A phenylalanine sits on a helix of the Clp R domain of the chaperone ClpB from Chlamydia trachomatis serovar D, its ring flanked by glutamates and a lysine. That helix, a second helix and the nearby loops form the site for a 63-residue minibinder. Every complex here is a computed model, and every outcome a prediction rather than a measurement.

The target: MEKFSDAVSEALEKAFELAKNSKHSYVTENHLLKSLLQNPGSLFCLVIKDVHGNLGLLTSAVDDALRREPTVVEGTAVASPSPSLQQLLLNAHQEARSMGDEYLSGDHLLLAFWRSTKEPFASWRKTVKTTSEALKELITKLRQG

The starting binder: SMELEEQLQALREQYIKNFPNLDMEDVAELFRIFLKVYGLLSPEEIEEAVEEFRKQIREARAR

Backbone model:
Amino acid sequence: MEKFSDAVSEALEKAFELAKNSKHSYVTENHLLKSLLQNPGSLFCLVIKDVHGNLGLLTSAVDDALRREPTVVEGTAVASPSPSLQQLLLNAHQEARSMGDEYLSGDHLLLAFWRSTKEPFASWRKTVKTTSEALKELITKLRQG
Amino acid sequence: SMELEEQLQALREQYIKNFPNLDMEDVAELFRIFLKVYGLLSPEEIEEAVEEFRKQIREARAR
């Protein structure tokens, strides 16, 4: 059973490309977040817009965080998936499973980000007047209609 | 080459260690993405490496 949707696989690919091109030591949840934000028509961005989240503010904060990421030393070193990315993907799978979905999609990633303790998303989400439960209810409603 | 095969094996072992709780097919997909992005193998070679990786994940988790 393939669990990543095509859209999520594509976003992950772009996250790996970003880390490689930036010579970063890790592919982090912020690399994935950057790739998701670069597609404003994605389900991820559309849900944020629906709850009146400031995507521009989030993008600026993510870019600042990525600028501070450690770079690899010369040689054949490659970026490794960070522990925070590992935990984010695990949490997203848990959300997909709890919703009875076959595929992990942008809405499950968003719910996982709402649980994340990593900056800048953790602080940014406090500027959005919604809860994890309200967000999940919104996502469920949007799927029906 | 032998050095490339050793490098690939080290990476497979790293992914198994780093993702013990993710679904096997998703770990395999992350490995496929890595190989594609870093250009270490041809598309055909990538699929062969990913299939071998699936076998190794199954064996590691069965222990």

The binder's second helix lies across that phenylalanine, F16, and reaches the target's F4. Its first helix and the connecting loop meet the target from S80 to H93. Each mutant is compared with the reference, the best design so far.

What does F34H do in the binder's second helix? It outperforms the start in silico and becomes the reference. Histidine rests against the target's F16 and V78 just as phenylalanine does, while binder L30 loses touch with F16. The contacts don't explain the gain, though a smaller, more polar ring may suit a spot beside a target loop.

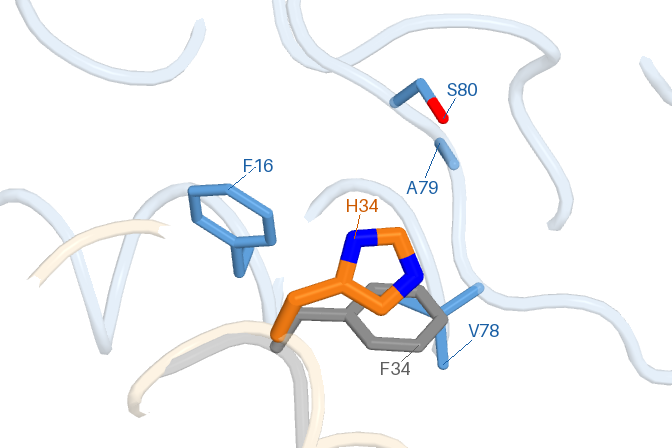
F34H beside target F16, V78 and S80, with the old side chain in gray, the new one in orange and target residues in blue. In every panel, a dashed line is a polar contact in that particular model; the text counts only contacts that most of the models share.

How about N18M in the first helix with D26Y in the second? The pair is predicted to be tolerated, and the reference stays. Methionine adds target P81 to the existing contact with Q86. Tyrosine gives up aspartate's hydrogen bond to the target's F4 backbone but reaches E2, H93 and L104, so extra packing may offset the lost bond.

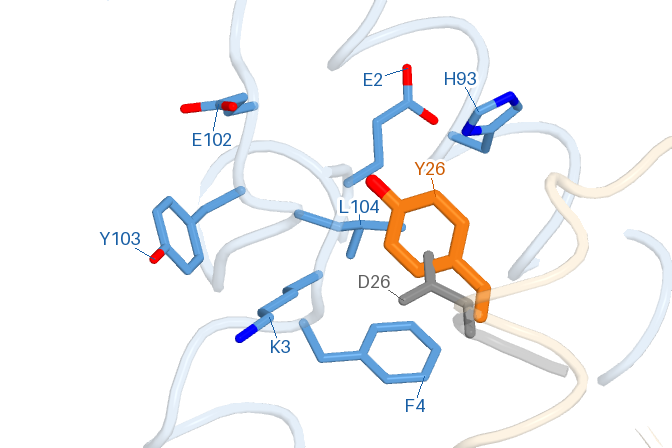
D26Y among target E2, K3, F4, H93 and L104.

What if D26Y comes with L22N in the loop and Y38V in the second helix? This mutant underperforms in silico and is set aside. Binder L22 lies against the target's L89 and H93, whereas asparagine meets only L90. Valine keeps the contact with target V78. Losing the nonpolar leucine is a plausible cause, but the swaps aren't separated.

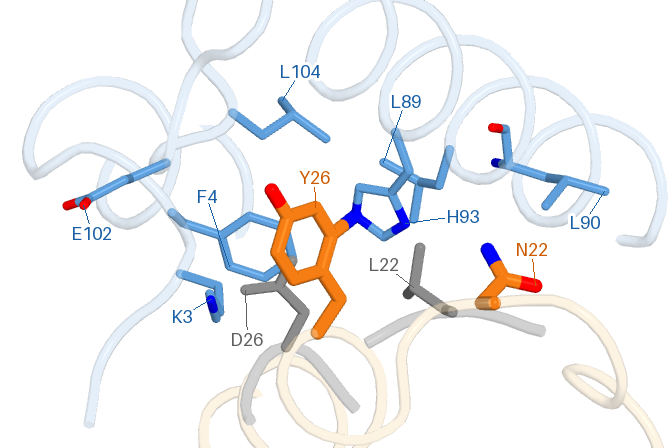
D26Y and L22N with target F4, L89, L90 and H93.

How does V37Q fare in the second helix? It is predicted to be damaging, so valine stays. Glutamine keeps the backbone hydrogen bond to target K20 and still touches F16, E17 and V78, but no longer packs against K20. A polar amide is probably a poorer partner for the F16 ring and the lysine's hydrocarbon stem.

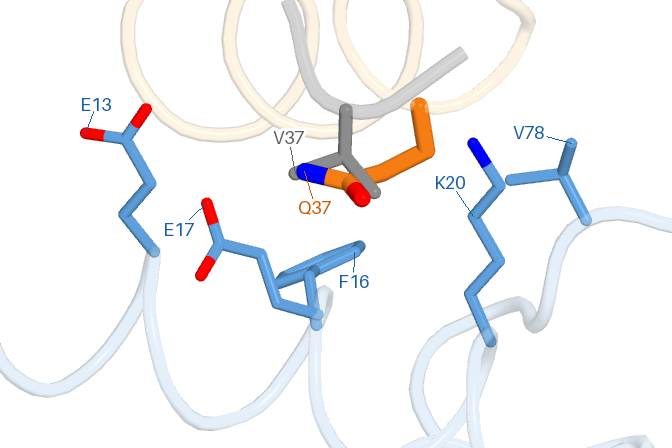
V37Q near target F16, E17, K20 and V78.

What comes of pairing D23T in the loop with H34Y? The mutant underperforms by a wide margin in silico and is dropped. Threonine touches target M1, as aspartate does. Tyrosine keeps the target's F16 and V78 and adds a hydrogen bond to the A77 backbone, but binder Q14, Y15 and N18 lose their respective partners, S80, P81 and Q86. That rearrangement of the first helix's contacts may cost more than the new bond returns.

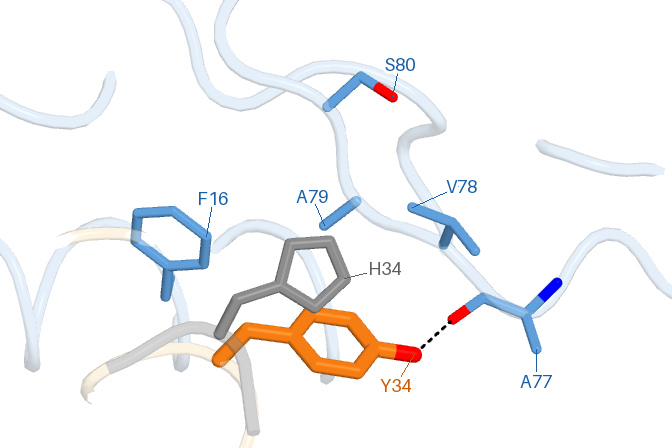
H34Y with target F16, A77, V78 and S80.

And D23Q, I33H and V37Y together? They are predicted to be severely damaging, and none is kept. In the reference, binder I33 nestles among the target's S9, L12, E13 and F16, with V37 one turn along. The mutant can't be placed reliably on the target, so its contacts are unknown. Putting rings at both positions, one of them a polar histidine, may spoil the fit between the helices.

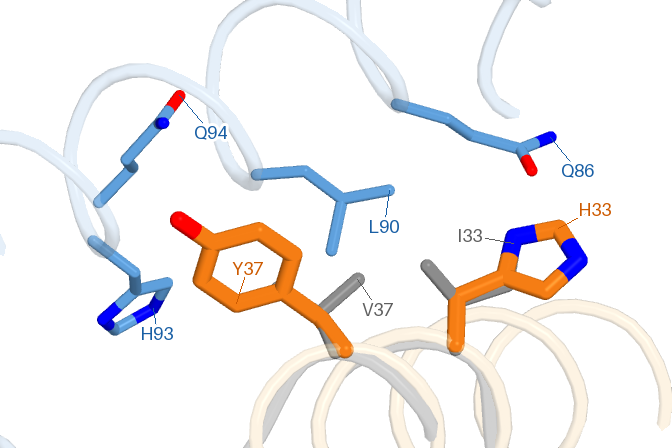
V37Y and I33H near target Q86, L90, H93 and Q94, with the old binder laid onto the new pose.

Where do N18A, D26L and L30I lead? This mutant slightly outperforms the reference in silico and replaces it. Alanine still touches target Q86. Leucine at 26 trades the hydrogen bond to the target's F4 backbone for added contact with E2 and H93. Isoleucine at 30, in the second helix, keeps target F4 and meets F16 in place of L12 and L89. No single swap can be credited with the small gain.

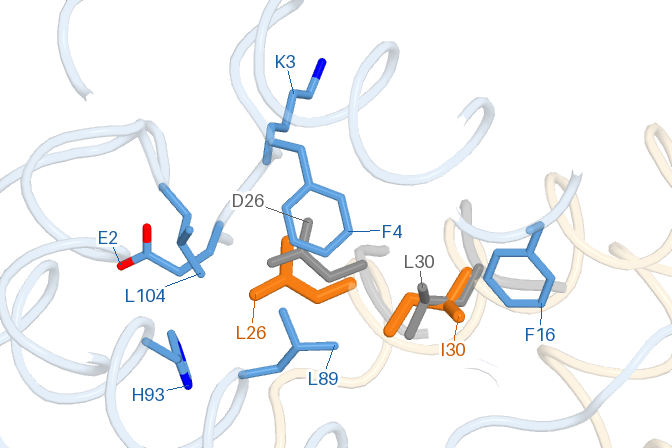
D26L and L30I with target E2, F4, F16, L89 and H93.

What happens with D23G and Y38A? The pair is predicted to be slightly advantageous and is carried forward. Binder D23 sits against the target's E2, whereas glycine forms a backbone hydrogen bond to H93. Alanine only grazes target K20 and V78, giving up tyrosine's packing against V78. A more flexible loop, or one less negative charge beside E2, might help, though either swap could be responsible.

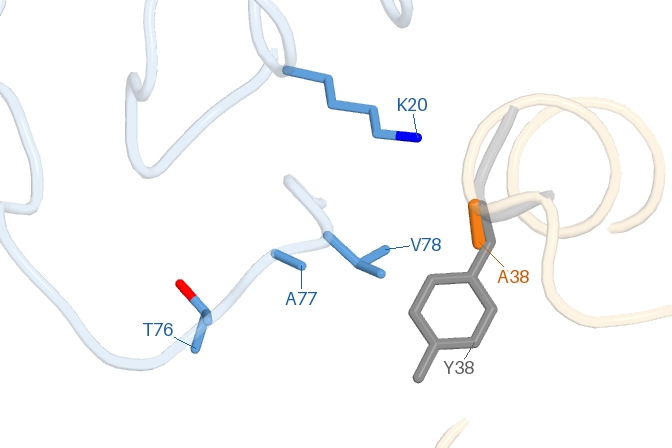
Y38A beside target K20, A77 and V78.

How do N21E in the loop, H34Y and A38K work together? They come out about level in silico, leaving the reference unchanged. Glutamate keeps the contact with target L90, lysine reaches V78, and tyrosine holds F16 and V78 while losing histidine's contact with S80. So tyrosine at 34 isn't always costly. Perhaps it has more room without the binder's Y38, although the accompanying swaps differ too.

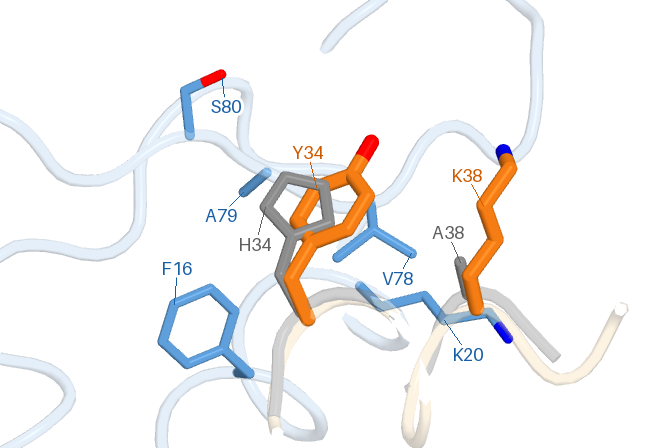
H34Y and A38K near target F16, K20, V78 and S80.

What about V37F alone? The swap is predicted to be tolerated, but isn't adopted. Phenylalanine preserves valine's contacts with target F16, E17 and K20, including the backbone hydrogen bond, and adds E13. Meanwhile binder I33 and K36 lose some packing. Set beside V37Q, this suggests that nonpolar character matters more here than size.

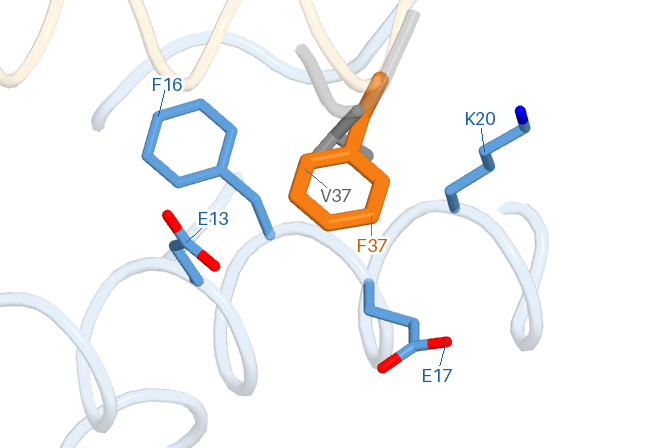
V37F with target E13, F16, E17 and K20.

What is the effect of A18M, G23P and L26N? The mutant roughly matches the reference in silico, and the reference stands. Methionine again reaches target P81. Proline leans on the target's E2 and H93 but lacks glycine's hydrogen bond. Asparagine leaves H93 and hydrogen-bonds to target E2 and the F4 backbone. These gains and losses appear to balance.

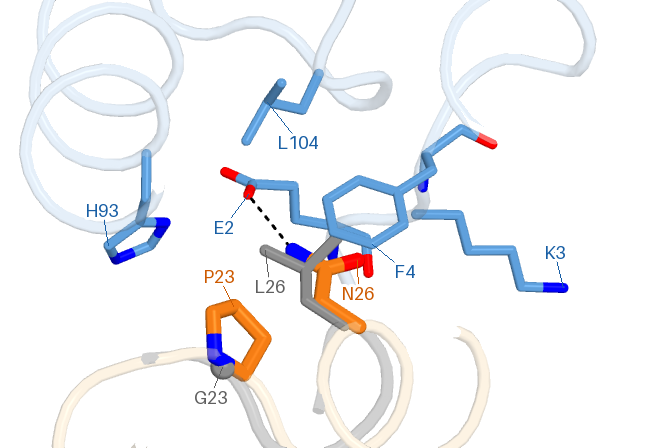
L26N and G23P beside target E2, K3, F4 and H93.

How does the first helix take Y15I with A18N? The combination is predicted to be damaging and goes no further. Binder Y15 rests on target P81, while isoleucine finds no lasting partner. Asparagine adds a hydrogen bond to target Q86, but binder L22 loses L89. Aromatic rings pack well against proline, and earlier references carry N18, so the missing tyrosine is the likelier cause.

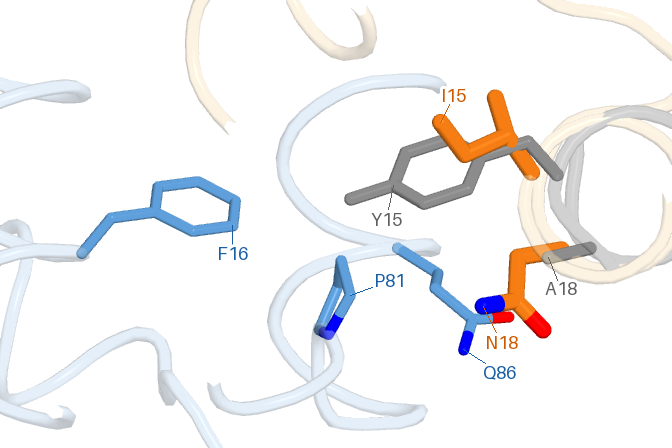
A18N and Y15I near target F16, P81 and Q86.

What does L26N do on its own? It is predicted to be neutral, and leucine remains. Asparagine again exchanges contact with target H93 for hydrogen bonds to E2 and the F4 backbone, and binder E29 regains a hydrogen bond to target S9. This stretch of the target seems to accept polar bonding and nonpolar packing about equally.

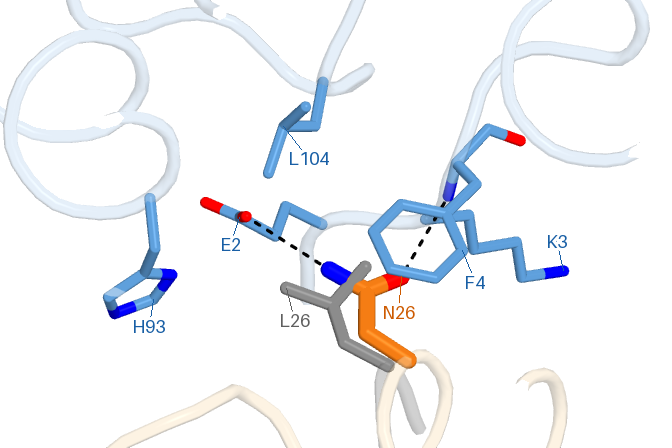
L26N with target E2, K3, F4 and H93.

And H34Q? It performs about as well as the reference in silico, so histidine is retained. Glutamine stays against target F16, loses V78 and makes a hydrogen bond to S80 where histidine simply packs. A ring is apparently optional at this position.

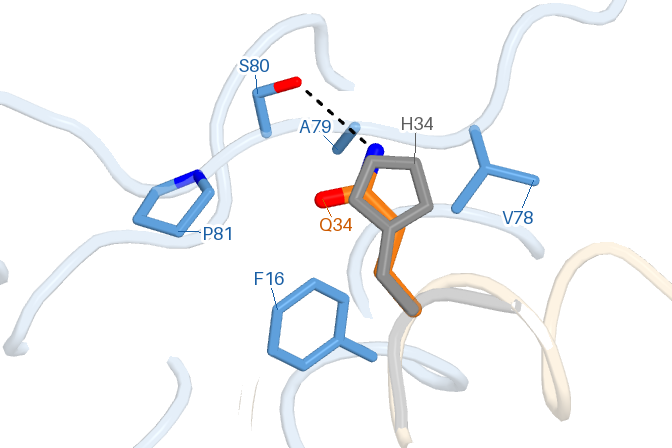
H34Q beside target F16, V78, S80 and P81.

The best design overall carries N18A, D23G, D26L, L30I, F34H and Y38A. It far outperforms the start in silico, and its interface is modelled with confidence.

Its sequence: SMELEEQLQALREQYIKAFPNLGMELVAEIFRIHLKVAGLLSPEEIEEAVEEFRKQIREARAR

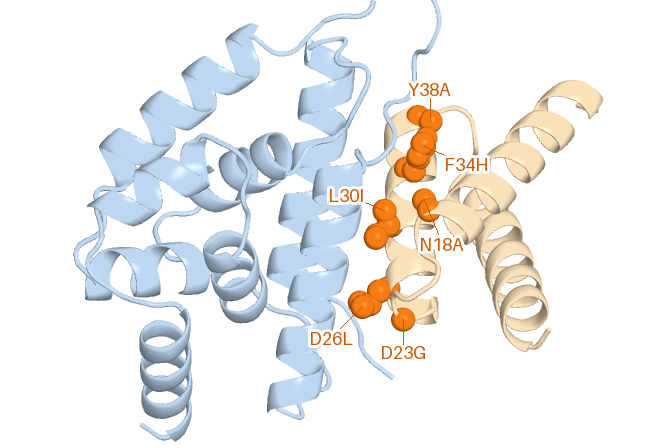
The final complex, with the target in pale blue, the binder in pale orange and side chains that differ from the start as orange spheres.

The predictions favor a binder that lays nonpolar side chains around the target's F16, here I30, I33 and V37, with binder K36 forming a salt bridge to target E13 alongside. Binder position 37 takes valine or phenylalanine and does worse with glutamine. Position 34 favors a moderately sized polar residue: histidine beats phenylalanine, glutamine does about as well as histidine, and tyrosine depends on its company.

Elsewhere, the models favor keeping the binder's aromatic Y15 against target P81 and its L22 against target L89 and H93, though both lessons come from combined swaps. Binder position 26 can either pack or hydrogen-bond near target F4, and small residues suffice at 18, 23 and 38. The combinations most worth avoiding are D23T with H34Y while Y38 is present, and D23Q with I33H and V37Y, which replaces much of the nonpolar cover over the target's F16.